# Shaping a minibinder against a META domain-containing protein

The target is a META domain-containing protein from Flavobacteriaceae, possibly just one domain of it.

Target sequence: MLFNATWELEYLSGPRIAFNGLFPDKKPQFSFNKETHKVEGNAGCNGYRADYTLDGNTISFGENGPTTMMYCGEGEQFFLNTMRKVNKYSIDADGKLNLMIGDVPMMRFKKVALEK

Starting minibinder: NEEEEERYAEIMSKYYRAQDLVIEVPEILSELKEAKENGEELDEDDIKKVRDKLKEIKELLREIDELDEDGEFEYDFDEALEAAEKIFDDLLNN

This is the structural model for those sequences.
């Protein structure tokens, strides 16, 4: 369920994910690679890459891998800060991915691509 | 201009503080939940920390709203705060 999908951020606790300039290029997206244990995508305008660990519904993300050094606004920083702290995930009835700290949903992603 | 830069910096400082608190509260709630599941008493210091942090988040958001007179900043802490408050109430009442 986590795999073979691209996840696009639609909710981040704190900054509003909307039409404004919070994510001027595009909303953060990433995919899980089951073989490498890495997520890859973007955090807005910079690339995003991190190791992940997964045990049941416990998940964690390491520090970002090689990243570009371009400042892309405040949204990217809030996204990266939150990614470093989530420790649990769930998939809700609508097929959306929730990344959580404990039982509190901090981010929600929708599936936006079906990879073959 | 210099005045707008100072207001922006103050708003962002309060935003980052609020985010830190919104992250910290669920961590404490998880510790309280674990203690309760183990049949242990809830730590009164941790209960106070959660209560104080939730109060501080709400104050920071009000201060941000006052500083953001033109409505240029949008934020949404409501879902996380509501979830945290619900979890906290459940822990205290069960």
């Amino acid at each position: 369920m986590l795999f073979n999908a691209t996840w696009e951020l639609e909710y981040l606790s704190g900054p509003r994910i909307a039409f404004n300039g919070l994510f001027p290029d595009k909303k953060p997206q990433f995919s899980f690679n089951k073989e490498t244990h890495k997520v890859e995508g973007n955090a807005g305008c910079n690339g995003y890459r991190a190791d992940y660990t997964l045990d049941g519904n416990t998940i964690s993300f390491g520090e970002n891998g090689p990243t570009t050094m371009m400042y892309c606004g405040e949204g990217e920083q809030f996204f990266l800060n939150t990614m470093r702290k989530v420790n649990k995930y769930s998939i809700d009835a609508d097929g959306k991915l929730n990344l959580m700290i404990g039982d509190v949903p901090m981010m929600r992603f929708k599936k936006v691509a079906l990879e073959k | 201009n210099e005045e707008e830069e100072e207001r922006y910096a103050e708003i962002m400082s309060k935003y980052y503080r609020a985010q830190d608190l919104v992250i910290e509260v669920p961590e404490i709630l998880s510790e309280l939940k674990e203690a309760k599941e183990n049949g242990e008493e809830l730590d009164e210091d941790d209960i106070k920390k959660v209560r104080d942090k939730l109060k501080e988040i709400k104050e920071l958001l009000r201060e941000i709203d006052e500083l953001d007179e033109d409505g240029e900043f949008e934020y949404d802490f409501d879902e996380a705060l509501e979830a945290a408050e619900k979890i906290f109430d459940d822990l205290l009442n069960n």

Every structure and binding effect described here is computed, and none has been measured.

## The binder's strand and loop, and the flanking helices

The first variant is E69V/D76N/A80P. Binder E69 has no lasting target contact, D76 rests on target Y11 and shares a backbone hydrogen bond with G14, and A80 only grazes the target. Together, the changes are expected to reduce affinity. N76 keeps the backbone bond and adds target R16, P80 meets S13, and V69 stays clear, so the contacts offer no obvious explanation.

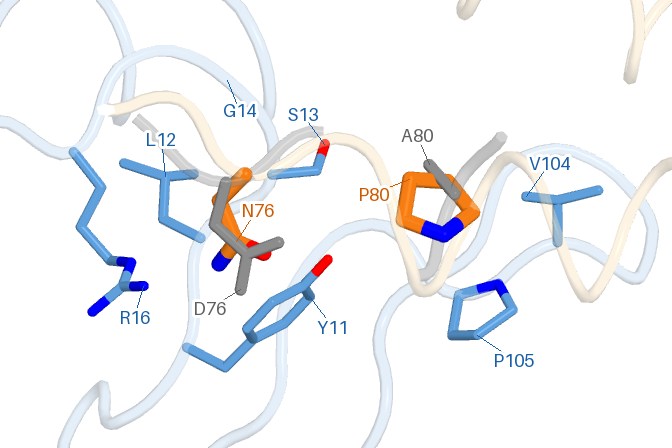
D76N and A80P near target Y11, S13 and G14, with old side chains in gray, new ones in orange and target residues in blue. Here and below, any dashes link polar atoms that lie close in one sampled model; some don't hold up in repeat predictions, and the text doesn't count them.

In Q19D/E79D/A83R, binder Q19 starts out hydrogen-bonded to target T82 and the F78 backbone, E79 forms a salt bridge with R108, and A83 brushes V104 and P105. This variant is less likely to bind, by the model. D79 keeps the salt bridge and R83 reaches the target D103 backbone, but D19 loses both hydrogen bonds, perhaps because aspartate is shorter and cannot donate them.

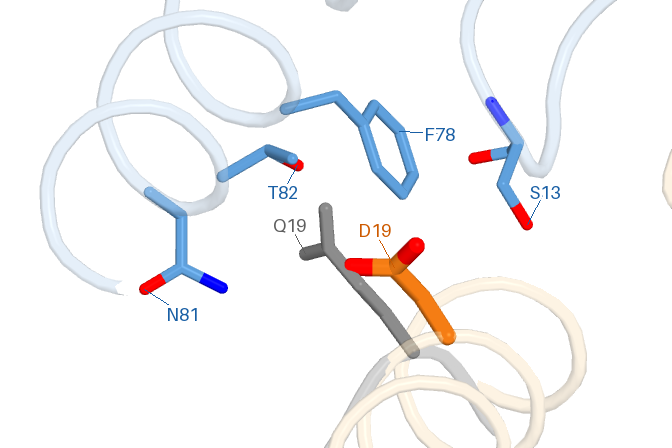
Q19D beside target F78, N81 and T82.

D76S alone changes the loop residue lying against target Y11 and G14. Predicted affinity holds steady. Serine keeps the backbone pairing and hydrogen-bonds to the backbones of target L12 and G14, which suggests that the negative charge is dispensable. The starting sequence remains the working design.

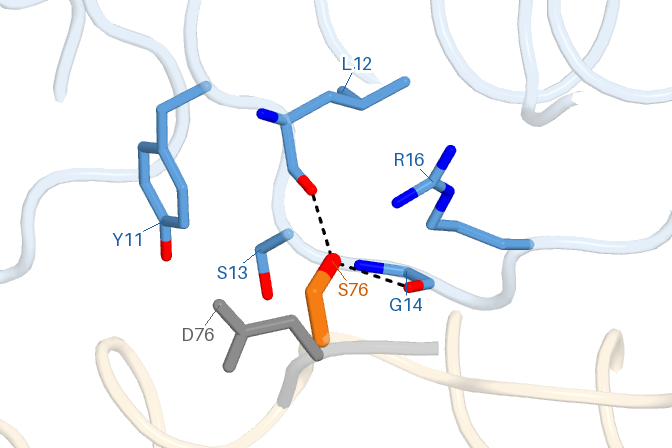
D76S beside target Y11, L12 and G14.

Y16L/E74Q/I87N alters three binder contacts: Y16 hydrogen-bonds to target E74 and touches Q77 and F78, the binder's own E74 leans on target R16, and I87 meets D103. The result is expected to be a weaker binder. Q74 still reaches target R16, but L16 retains only F78 and N87 hardly reaches the target, so lost packing may be the cost.

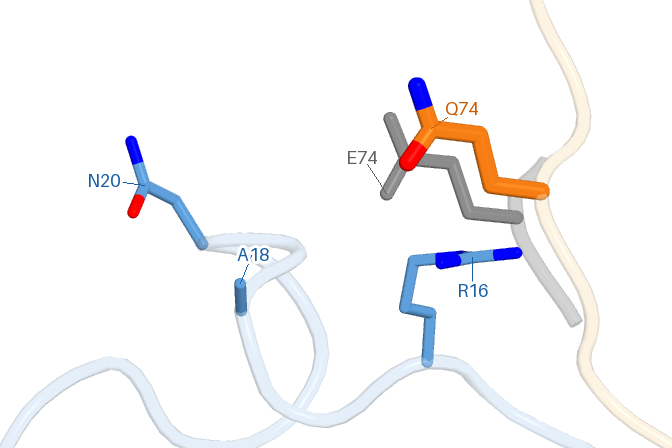
Binder E74Q near target R16, A18 and N20.

E74D shortens the binder side chain next to target R16. The model sees little difference. D74 forms a salt bridge with the arginine while binder V22 loses target M106, possibly an even trade, and the change is not kept.

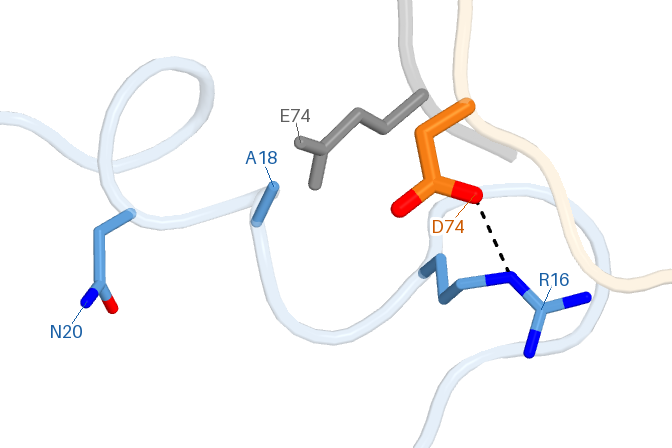
Binder E74D near target R16, A18 and N20.

Next comes Y15F/D76L/I87L, at binder residues that touch target F78, Y11 and G14, and D103, respectively. Affinity is expected to fall. F15 adds target G14 and P15, and L87 still meets D103, but L76 shifts to P15 and gives up the G14 backbone bond. A greasy side chain may suit this polar backbone edge poorly.

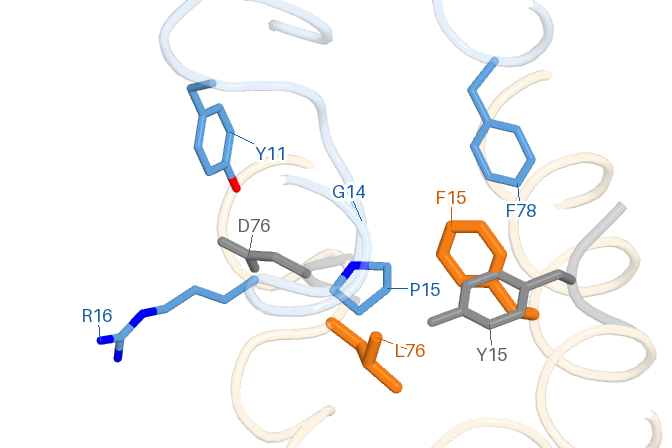
D76L and Y15F around target G14, P15 and F78.

## Helix 1 and the residues across from it

P26A replaces a proline in helix 1 that sits against target I101 and V104. It is expected to enhance affinity, and the variant becomes the working design. Alanine touches the same two residues. The benefit probably lies within the binder, since alanine restores the backbone hydrogen bond donor that proline denies a helix.

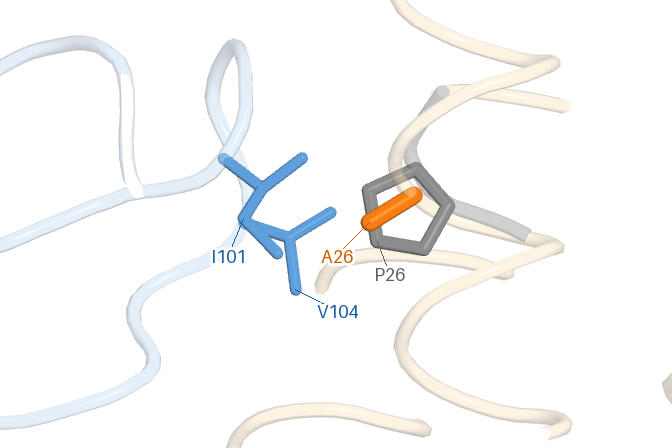
P26A facing target I101 and V104.

A26M/E79D changes that alanine along with binder E79, which touches target Y11 and P105 and pairs with R108. Binding becomes far less likely, by the model, which finds no reliable placement for the binder. An earlier variant with D79 kept its salt bridge, so suspicion falls on methionine crowding target I101 and V104.

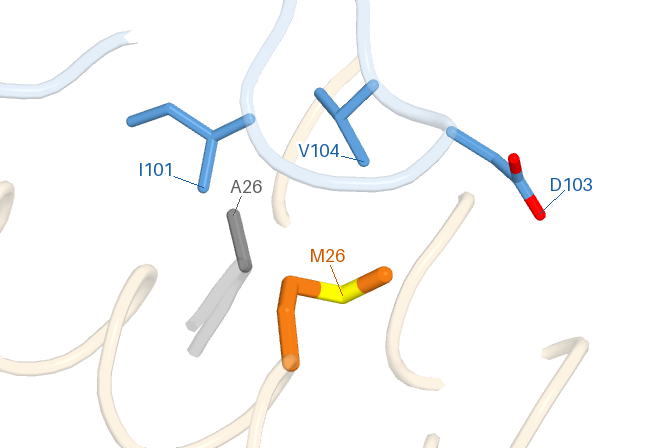
A26M by target I101, D103 and V104.

In Y16R/E34K/Y75L, binder Y16 contacts target E74, Q77 and F78, E34 has no regular partner, and Y75 skims G14 through R16. Expected affinity is about the same, and the working design stands. The new arginine loses target Q77 but forms a salt bridge with E74, which may compensate. K34 and L75 add no real contact.

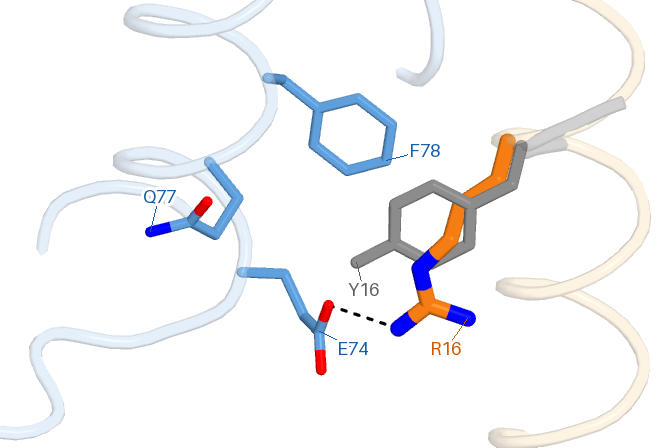
Binder Y16R near target E74, Q77 and F78.

Q19W/D76Y/F77V replaces binder Q19, hydrogen-bonded to target T82, and D76 and F77, both at target G14. The model expects a weaker binder. W19 spreads across the target from S13 to T82, but Y76 loses the G14 backbone bond, V77 loses touch, and a salt bridge between binder E74 and target R16 disappears. The extra surface apparently cannot make up for a disturbed loop.

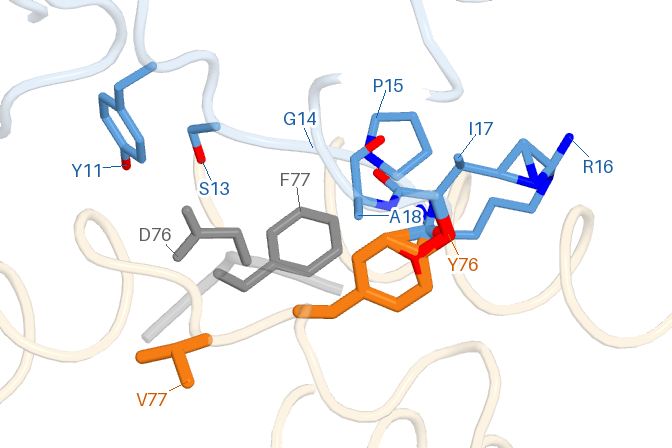
D76Y and F77V along target S13, G14, P15 and R16.

With I23Y/E74G/D76N, the outgoing residues are I23, against target K85 and I101; E74, joined to target R16 by backbone and salt bridge; and D76, at Y11, G14 and R16. This combination is expected to be a stronger binder, and all three changes enter the working design. Y23 contacts target N81, T82, K85, I101 and M106, hydrogen-bonding to both the side chain and backbone of T82. G74 and N76 keep only their backbone bonds. The tyrosine is the likeliest contributor, though this variant cannot separate the three.

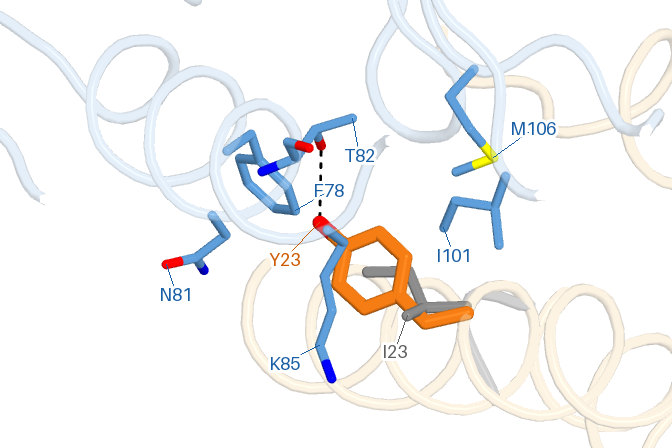
I23Y among target N81, T82, K85, I101 and M106.

A26M/G74M puts methionine at binder A26, facing target I101 and V104, and at G74, backbone-paired with R16. The pair is expected to reduce affinity sharply, and no dependable complex emerges. Position 74 has accommodated long side chains before, whereas both M26 variants lose their binding pose, again suggesting little room at position 26.

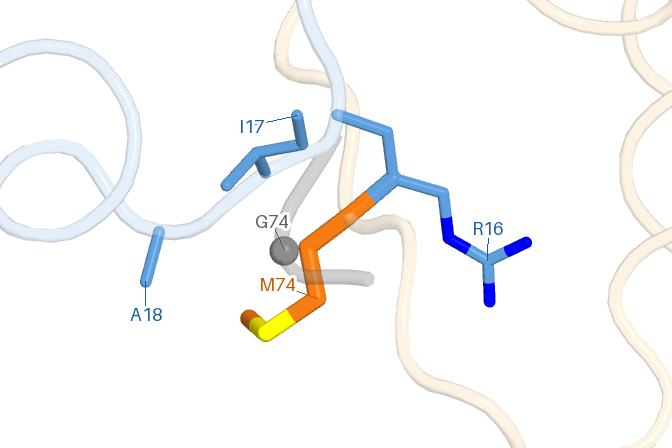
G74M near target R16, I17 and A18.

## The strand and the start of helix 3

G74E/Y75I/A80P changes the glycine paired with target R16 and two binder residues that make only glancing contact. By the model, it is less likely to bind. E74 lies against target R16 without a salt bridge, I75 skims G14, and P80 meets S13. Binder N76 gains a backbone bond to target Y11 while Y23 loses N81. No single cause stands out.

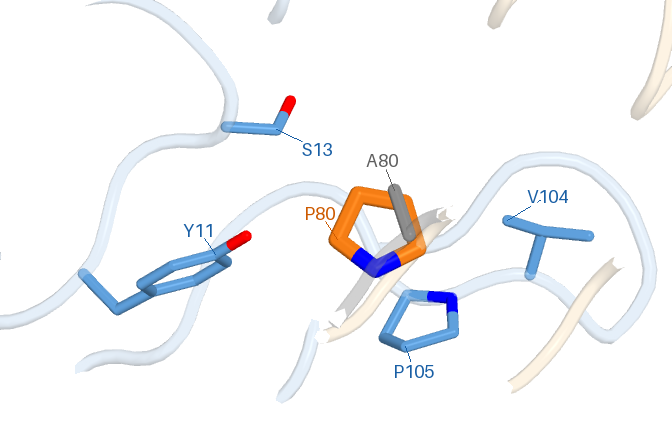
A80P near target Y11, S13, V104 and P105.

A80P now appears alone, where alanine lightly touches target Y11, S13, V104 and P105. Predicted affinity is essentially unchanged, so the working design keeps alanine. Proline settles on target Y11 and N76 bonds to its backbone, but binder E79 loses P105. Proline is often tolerated near the start of a helix, which may explain the contrast with position 26.

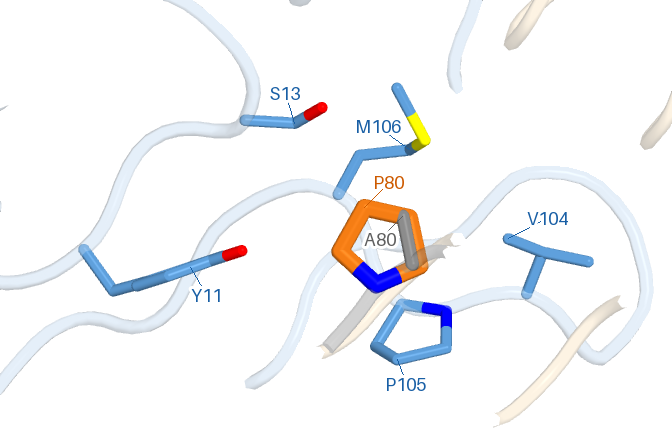
A80P with target Y11, S13, P105 and M106.

K33R/E79F/A80H changes the same alanine and two salt-bridging residues, binder K33 with target D103 and E79 with R108. A much weaker binder is expected. R33 keeps its bridge, and H80 contacts target Y11, S13, P105 and M106, but F79 cannot pair with R108. The lost charge pair, crowding by histidine, or both could be responsible.

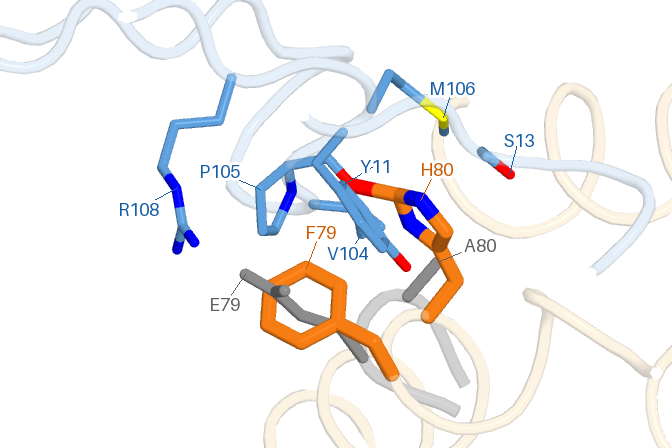
A80H and E79F near target Y11, P105 and R108.

Y75D/A80P replaces two binder residues with only faint contacts, Y75 near target G14 through R16 and A80 near Y11 and P105. The pair is expected to enhance affinity and joins the working design. Both contacts stay faint, while N76 again gains the backbone bond to target Y11. Because A80P alone has little predicted effect, the gain probably needs D75. Its charge might complement target R16, but no salt bridge appears and the contacts leave the reason open.

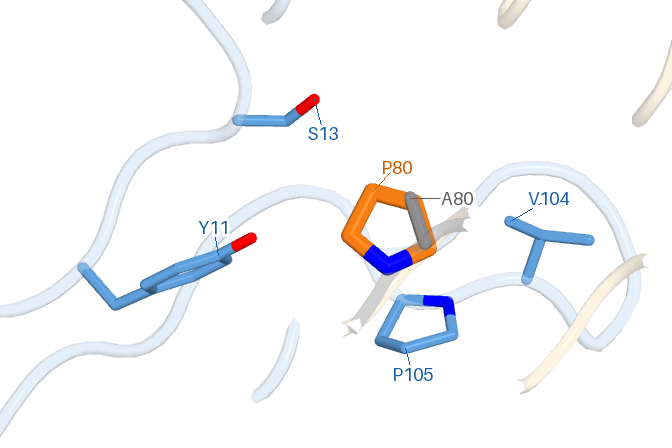
A80P opposite target Y11, S13, V104 and P105.

## Aromatic positions across the interface

Y16W/I87Y enlarges binder Y16, on target Q77 and F78, and I87, on D103. The variant is about as likely to bind, by the model, and is set aside. W16 hydrogen-bonds to target E74 and Y87 to D103, but binder Y15 loses F78 and E79 loses P105. Gains and losses seem to cancel.

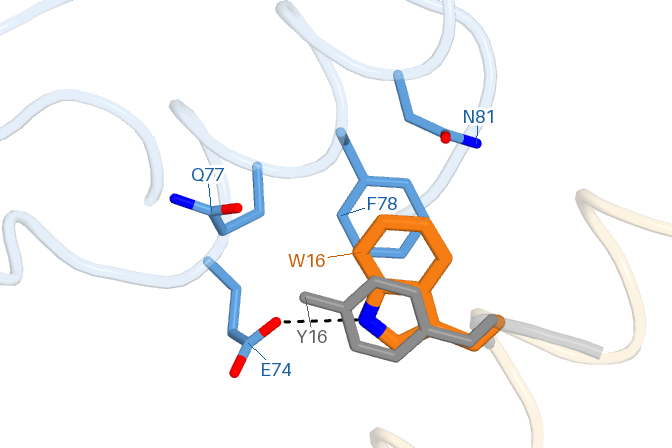
Y16W beside target E74, Q77, F78 and N81.

F77L swaps the binder ring that lies on target G14. Expected affinity drops steeply. Leucine still touches target G14 and adds S13, yet binder M12 loses target E74 and F78, and Y15 also loses F78. The ring may therefore help hold helix 1 in position as well as covering the glycine.

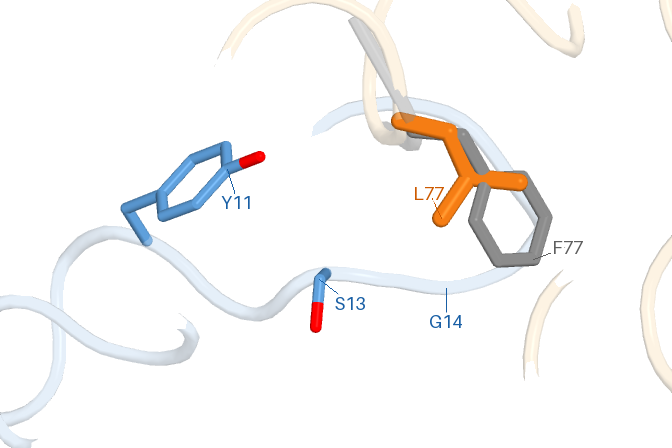
F77L near target Y11, S13 and G14.

Y23N replaces the tyrosine that spans target N81, T82, K85, I101 and M106. It is expected to reduce affinity. Asparagine reaches only I101, and binder Q19 shifts from target S13 to F78, N81 and T82. A small polar residue seems unable to replace the ring's broad coverage.

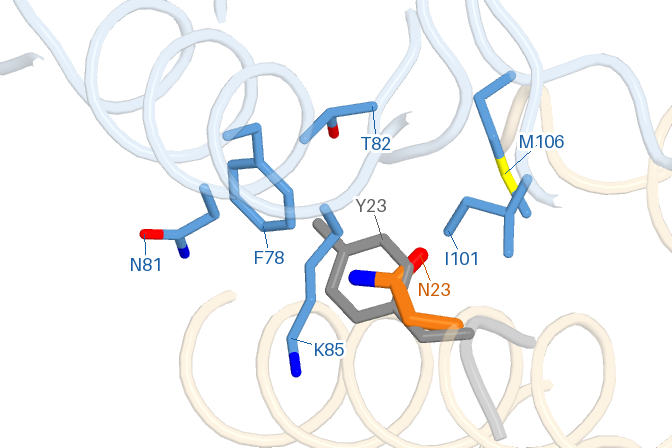
Y23N among target N81, T82, K85, I101 and M106.

## What the target asks of a binder

The best design carries I23Y/P26A/E74G/Y75D/D76N/A80P. It has a confidently predicted interface and is expected to be a much stronger binder than the starting sequence.

Final sequence: NEEEEERYAEIMSKYYRAQDLVYEVAEILSELKEAKENGEELDEDDIKKVRDKLKEIKELLREIDELDEDGEFGDNFDEPLEAAEKIFDDLLNN

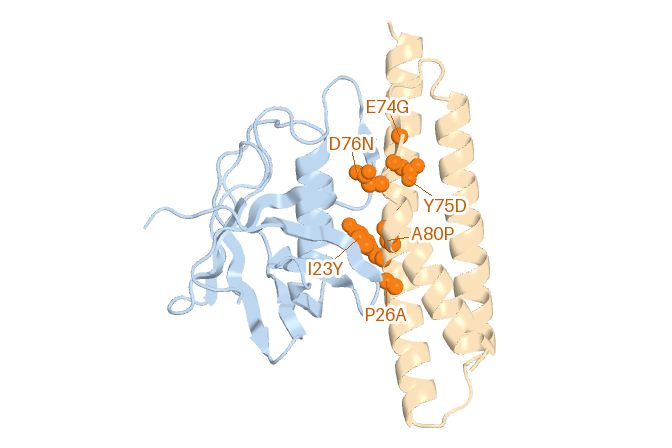
The final complex, with the target in pale blue, the binder in pale orange and side chains that differ from the start as orange spheres.

On binder helix 1, the predictions favor tyrosine at 23, covering target I101 and M106 while hydrogen-bonding to T82, and a small, helix-friendly alanine at 26 against I101 and V104. Binder M12, Y15, Y16 and Q19 surround target F78. Position 16 seems to accept large side chains able to bond with target E74, and glutamine offers polar reach at 19.

Along target Y11 through R16, the model favors backbone pairing from binder positions 74 and 76, with a small polar residue at 76 and phenylalanine at 77. Aspartate at 75 is favored in combination with proline at 80. The best design also retains salt bridges from binder E79 to target R108 and K33 to D103, and has another from E27 to K85.

The predictions argue most directly against proline at 26, asparagine at 23 and leucine at 77. From variants with several changes, they also caution against methionine at 26, bulky hydrophobic residues at 76, and removing the charge at 79 while enlarging 80.